Researcher: The target is a ribosomal subunit interface protein from Betaproteobacteria, and the binder is a nanobody.

Target sequence: MKIDIRSQGITVSDDLREHIERCVNFGLDWAEHDVDRIVVSLSDINGPRGGNDKRCHLRIPLSRMRDVVIEEVACDLQAAIAHAVDRAAGSLERSLSRQREFGPTPVFSAEE

Starting nanobody: EVQLVESGGGLVQAGGSLRLSCVASGITISSSRLAWYRQPPGNERDWVATIMRGGTYYADSVKGRFTVSRDNAKNTLYLQMNSLEPEDTATYYCWDFRSGIWGQGTLVTVSS

Predicted starting complex, target first:
Amino acid sequence: MKIDIRSQGITVSDDLREHIERCVNFGLDWAEHDVDRIVVSLSDINGPRGGNDKRCHLRIPLSRMRDVVIEEVACDLQAAIAHAVDRAAGSLERSLSRQREFGPTPVFSAEE
Amino acid sequence: EVQLVESGGGLVQAGGSLRLSCVASGITISSSRLAWYRQPPGNERDWVATIMRGGTYYADSVKGRFTVSRDNAKNTLYLQMNSLEPEDTATYYCWDFRSGIWGQGTLVTVSS
Repeated sequence: MKIDIRSQGITVSDDLREHIERCVNFGLDWAEHDVDRIVVSLSDINGPRGGNDKRCHLRIPLSRMRDVVIEEVACDLQAAIAHAVDRAAGSLERSLSRQREFGPTPVFSAEE
Repeated sequence: EVQLVESGGGLVQAGGSLRLSCVASGITISSSRLAWYRQPPGNERDWVATIMRGGTYYADSVKGRFTVSRDNAKNTLYLQMNSLEPEDTATYYCWDFRSGIWGQGTLVTVSS
């Protein structure tokens, strides 16, 4: 699984990169046959209030269903990343379960 | 405080069976994303199985032979390993995604 890390206003240290890779690998290993790549976008949200919030945006590109897109905002970036991966895992599981029951049945099986 | 304690490892002959236990405290097994990993001697940790609210998931190498389950009353995760092969020899770890906590591991040795 390839991990594409992007950032704006946040320095991605070696420790942060390792945290992202651990969360993604351990959180999504169960889907290794369905997921080739994940895009992790991090940004520092400095609103008018001067908050210390960080944003983690996850996108899992999928070939036969809608991409999974998760956004988390928290003051602790490592926590935001872990929570975003957890939510992405849940969303992906629901989509794959629907695909097995109702989803991409080959069109010819119903018409012929 | 999250703690995970594995047990049930041992020496078994090829074709045999073992059941590993992972007793949890500080989390509720029924609502947690938990996984089994294994580390063969001299190798990296490999994903074995994951249990989520929506279902169970297995690595191809163990599918059909291993079953993950849980006992909510004992707050314990199980890994039933059947038809064991020498390649299954490893230290087996229980892992909680949200806390990032690993157990200390239990050694399984499969002899021919």

Where is the site?

Modeller: On a mostly helical surface. The nanobody covers target Phe26 and Trp30 with largely aromatic side chains, while its Arg33 and Arg98 form salt bridges with target Asp86. Numbering is sequential along each chain, not by an antibody scheme. All structures and outcomes here are predictions, with no measurements behind them.

Researcher: Should I worry about G55R in the nanobody's CDR2, or welcome it?

Modeller: Binding is predicted to worsen. Gly55 only grazes target Glu93, and the arginine candidate has no reliable pose to explain the loss.

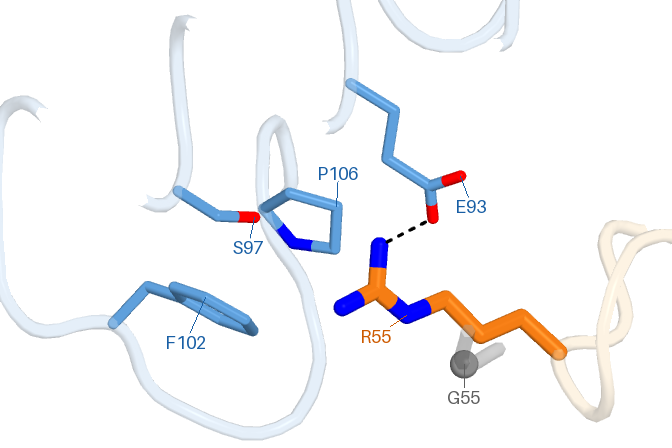
G55R near target Glu93 and Ser97, with the old residue gray, the new one orange and target residues blue. Here and below, any dashes link polar atoms that lie close in one sampled model; only those that persist from model to model count as bonds in the text.

Researcher: Is R33Y with G55L a gain in affinity?

Modeller: No, predicted affinity falls. In CDR1, Arg33 holds target Asp86 by a salt bridge and a hydrogen bond to its backbone. Losing that charge may hurt, but the pose is uncertain and neither mutation is isolated.

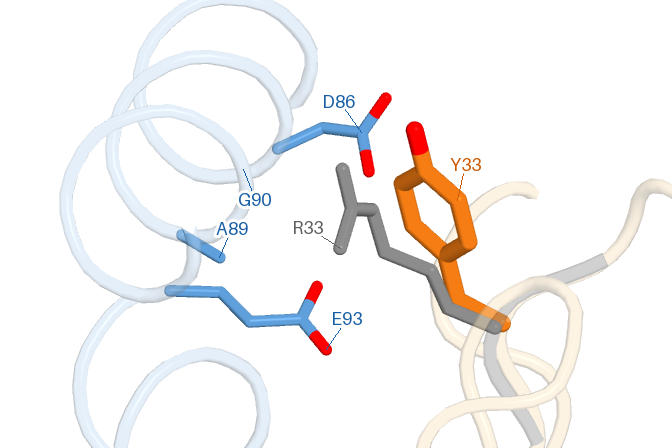
R33Y, overlaid on the earlier pose, near target Asp86 and Glu93.

Researcher: Does G54L retain, exceed or fall short of the starting design's binding?

Modeller: It is predicted to exceed it by far. Gly54 in CDR2 hardly reaches target Glu93. Leucine packs against target Glu93 and Arg94 and makes a backbone hydrogen bond with the former. The carbon stems of these charged residues probably offer it a nonpolar surface. This becomes the template for further mutations.

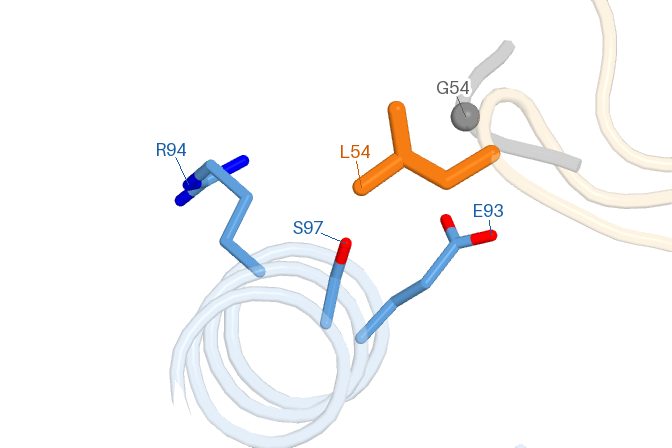
G54L beside target Glu93, Arg94 and Ser97.

Researcher: Is the candidate with R33M and L54I predicted to be the better binder?

Modeller: No, far worse, with no dependable pose. Methionine cannot keep the salt bridge to target Asp86, and isoleucine's earlier branching may fit target Glu93 and Arg94 poorly. Either could be responsible.

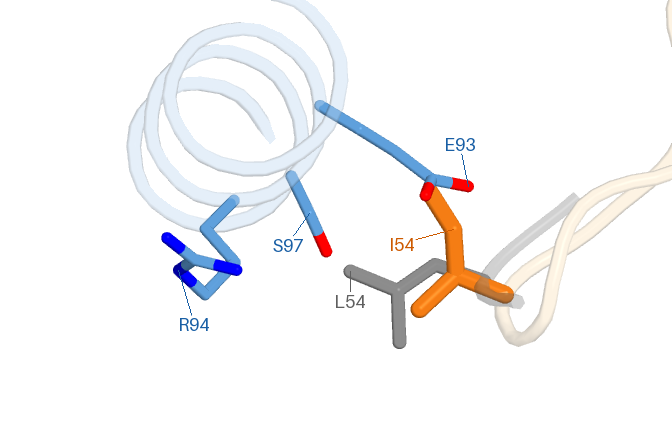
L54I, overlaid on the earlier pose, near target Glu93 and Arg94.

Researcher: Should S31T with M52L concern me or encourage me?

Modeller: Expect weaker binding. Position 31 in CDR1 makes no lasting contact either way. In CDR2, Met52 touches target Trp30, Ala89 and Glu93, whereas leucine misses Ala89.

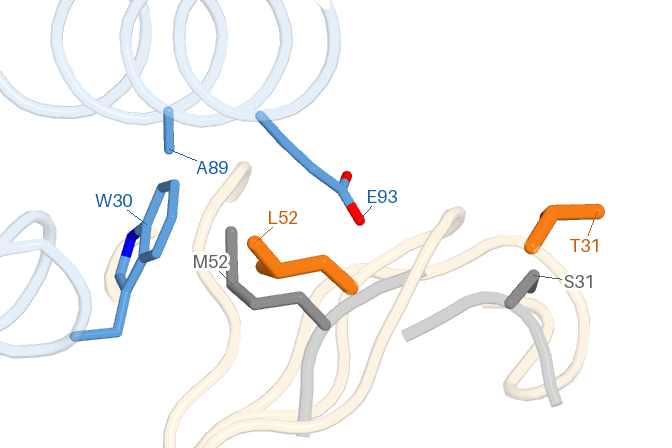
M52L and S31T, with target Trp30, Ala89 and Glu93.

Researcher: Is M52L alone a gain-of-affinity mutation?

Modeller: No, it also reduces predicted affinity. Contact with target Ala89 again disappears, suggesting that methionine's longer reach is useful in this template.

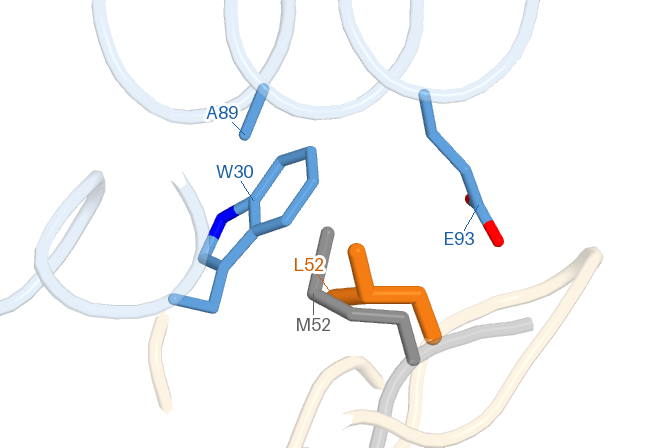
M52L beside target Trp30, Ala89 and Glu93.

Researcher: Does W95I with R98D match, beat or trail the template?

Modeller: It trails far behind in predicted binding. In CDR3, Trp95 rests on target Phe26, and Arg98 now only brushes target Asp86. Lost aromatic packing and repulsion between aspartates are both plausible, but the candidate cannot be placed reliably.

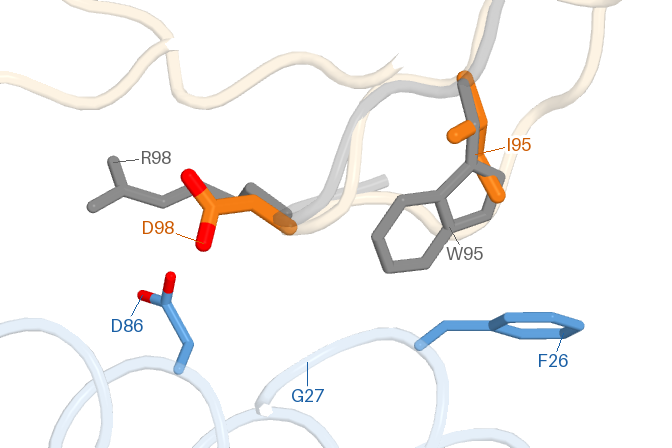
W95I and R98D, overlaid on the earlier pose, near target Phe26 and Asp86.

Researcher: Is R33Y with T50I predicted to bind better?

Modeller: No, much worse. It removes the charge facing target Asp86 and enlarges CDR2's Thr50, which lies against target Trp30. The pose is unresolved, though a recurring loss when Arg33 goes suggests that arginine matters.

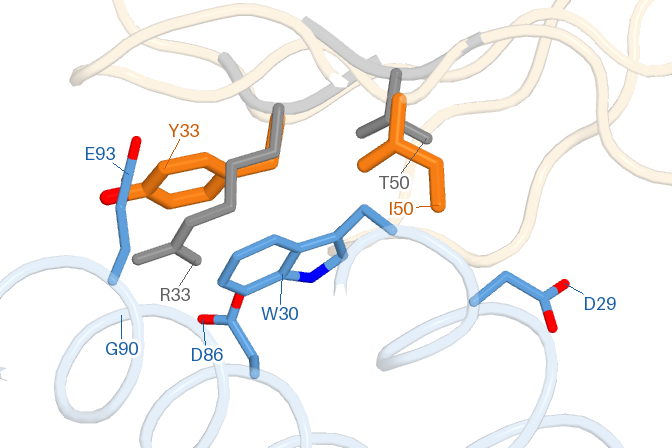
R33Y and T50I, overlaid on the earlier pose, near target Trp30 and Asp86.

Researcher: Is Y57L cause for worry or for hope?

Modeller: Binding is predicted to worsen sharply. Tyr57 in CDR2 packs against target Trp30. Leucine may be a poor substitute for that broad ring, although no trustworthy pose shows what it does.

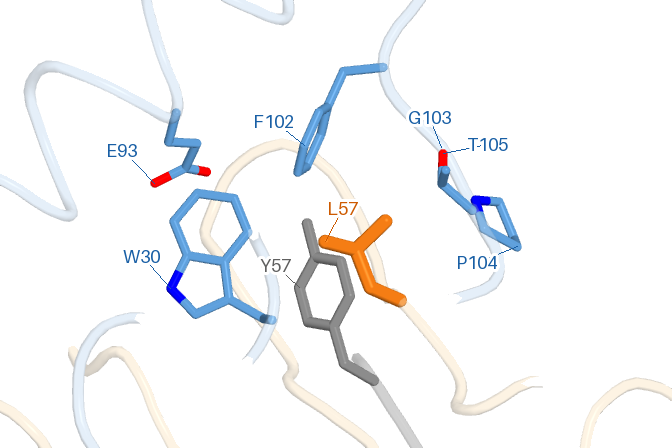
Y57L near target Trp30 and Glu93.

Researcher: Do R53E and G100A together raise affinity?

Modeller: Yes, predicted affinity improves greatly. In CDR2, position 53 keeps its backbone hydrogen bond with target Glu93, and the reversed charge adds a salt bridge to target Arg94. In CDR3, Ala100 skims target His19, Cys23 and Ala82, where glycine had no stable contact. Nanobody Tyr57, Trp95 and Arg98 gain packing, while Trp47 loses some. The salt bridge is an appealing explanation, but the mutations are not separated. Both enter the template.

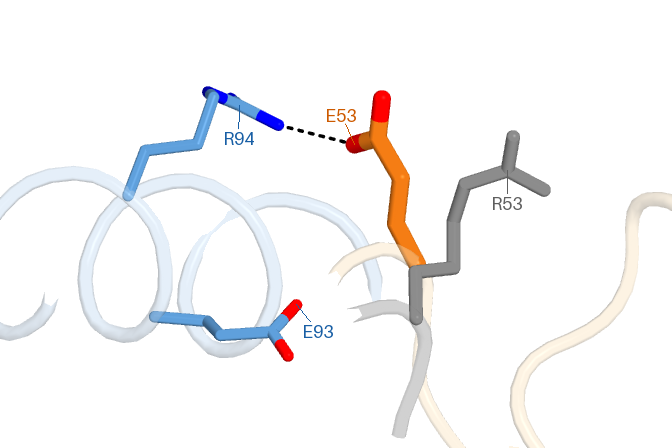
R53E beside target Glu93 and Arg94.

Researcher: Does F97Y with R98A retain, exceed or fall short of that binding?

Modeller: It is predicted to fall far short. In CDR3, Phe97 contacts target Gly27, Asp86 and Ala89, while tyrosine keeps only Gly27. Alanine gives up Arg98's packing against target His83 and Asp86. Together they appear to loosen the loop's hold on that helix.

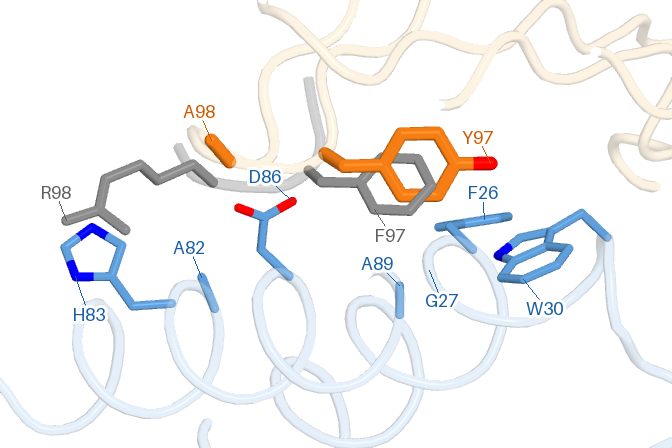
F97Y and R98A near target Gly27, His83, Asp86 and Ala89.

Researcher: Is M52L with F97I predicted to make the better binder?

Modeller: Yes, predicted better, and both are carried forward. Each position loses target Ala89, but Ile97 gains the nonpolar target Val85. Framework Tyr37 adds a hydrogen bond to target Asn25's backbone and packs against target Asp29. Since M52L alone hurts an earlier template, F97I probably drives the gain or changes how the leucine fits.

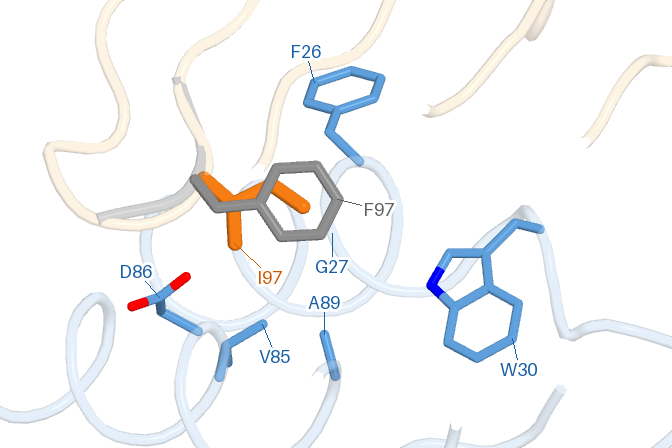
F97I near target Gly27, Val85 and Asp86.

Researcher: Should I be uneasy or hopeful about R33S with A100L?

Modeller: Expect much weaker binding. Ser33 still hydrogen-bonds to target Asp86, but the salt bridge and backbone bond vanish, and nanobody Ile97 leaves target Val85. Leu100 packs against target Cys23 and Ala82. Losing arginine is the likelier cause, though leucine's bulk could contribute.

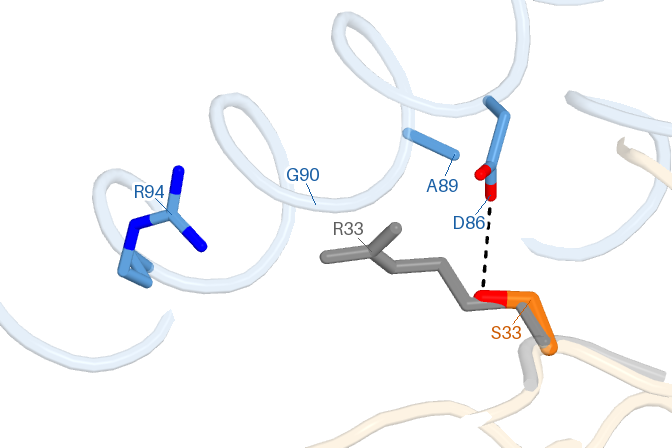
R33S near target Asp86 and Arg94.

Researcher: Is R98N a gain-of-affinity mutation?

Modeller: No, predicted affinity is about unchanged, so the template keeps arginine. Asparagine loses target His83 but still packs against target Asp86, with a hydrogen bond replacing the salt bridge. Charge seems dispensable here.

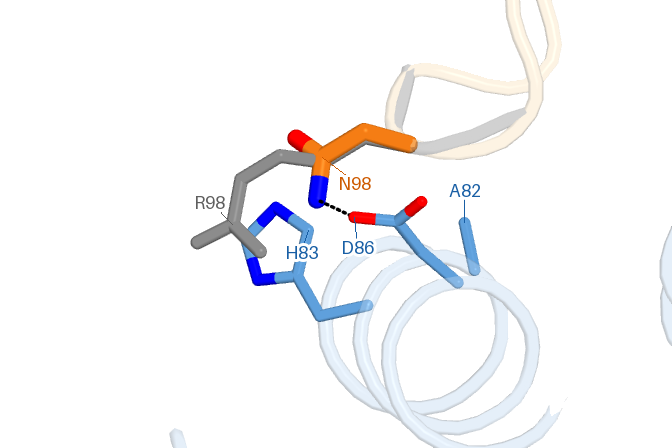
R98N beside target His83 and Asp86.

Researcher: Does L52F with G55R equal, surpass or trail the template?

Modeller: It trails in modelled binding. Phe52 regains target Ala89, and Arg55 reaches target Ser97 and pairs with target Glu101. However, nanobody positions 53 and 55 lose their backbone hydrogen bonds with target Glu93, and the salt bridge to target Arg94 goes. Those losses seem to outweigh the additions.

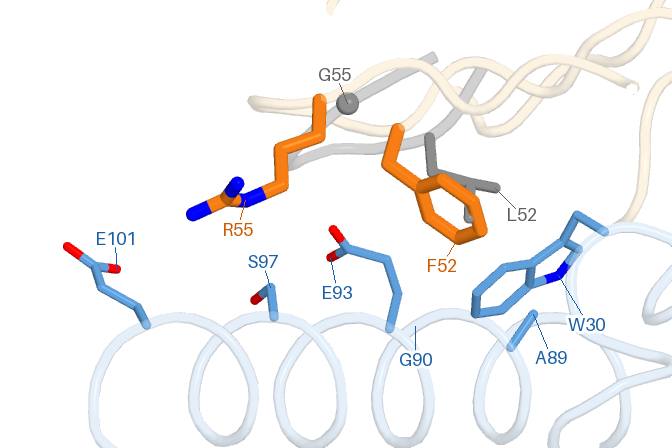
L52F and G55R near target Trp30, Glu93, Ser97 and Glu101.

Researcher: Is R98L with A100Y predicted to be the stronger candidate?

Modeller: No, predicted far weaker. Leu98 keeps its packing but cannot form a salt bridge with target Asp86. Tyr100 reaches target His19, Gln78 and Ala82, yet nanobody Arg33 loses its bond to target Asp86's backbone, and nanobody Glu53 nears the like-charged target Glu93. The larger ring may shift the interface, though neither mutation is isolated.

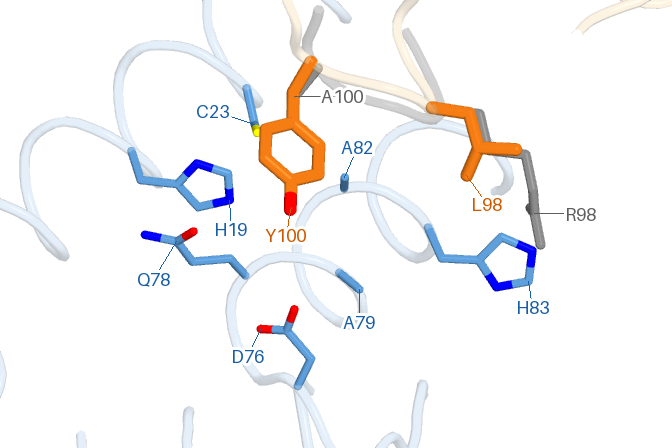
A100Y and R98L near target His19, Gln78, Ala82 and His83.

Researcher: Which design comes out best overall?

Modeller: The one carrying M52L, R53E, G54L, F97I and G100A. It has a confidently modelled interface and is predicted to bind far better than the start.

Its sequence: EVQLVESGGGLVQAGGSLRLSCVASGITISSSRLAWYRQPPGNERDWVATILELGTYYADSVKGRFTVSRDNAKNTLYLQMNSLEPEDTATYYCWDIRSAIWGQGTLVTVSS

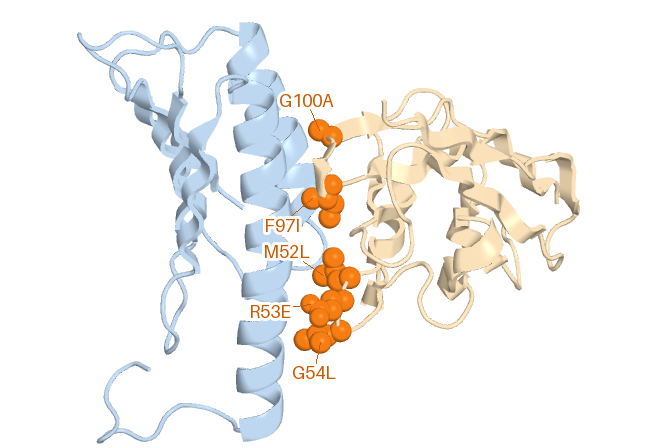
The whole final complex, with the target pale blue, the nanobody pale orange and side chains changed from the start as orange spheres.

Researcher: What does this target want from a binder?

Modeller: The predictions favor aromatic cover for target Phe26, supplied by nanobody Tyr37, Trp95 and Trp102, and for target Trp30, supplied by nanobody Trp47 and Tyr57. They favor arginine at 33 against target Asp86, with a polar partner at 98, either arginine or asparagine. Around target Glu93 and Arg94, they favor leucine at 54, the clearest single gain, flanked by glutamate at 53 and glycine at 55. Isoleucine at 97 suits target Val85, at least alongside leucine at 52.

They argue against leucine at 57 and arginine at 55 and, from paired mutations only, against replacing Arg33 or putting bulk at 100. Avoid buying new contacts at the cost of the polar bonds to target Asp86, Glu93 and Arg94.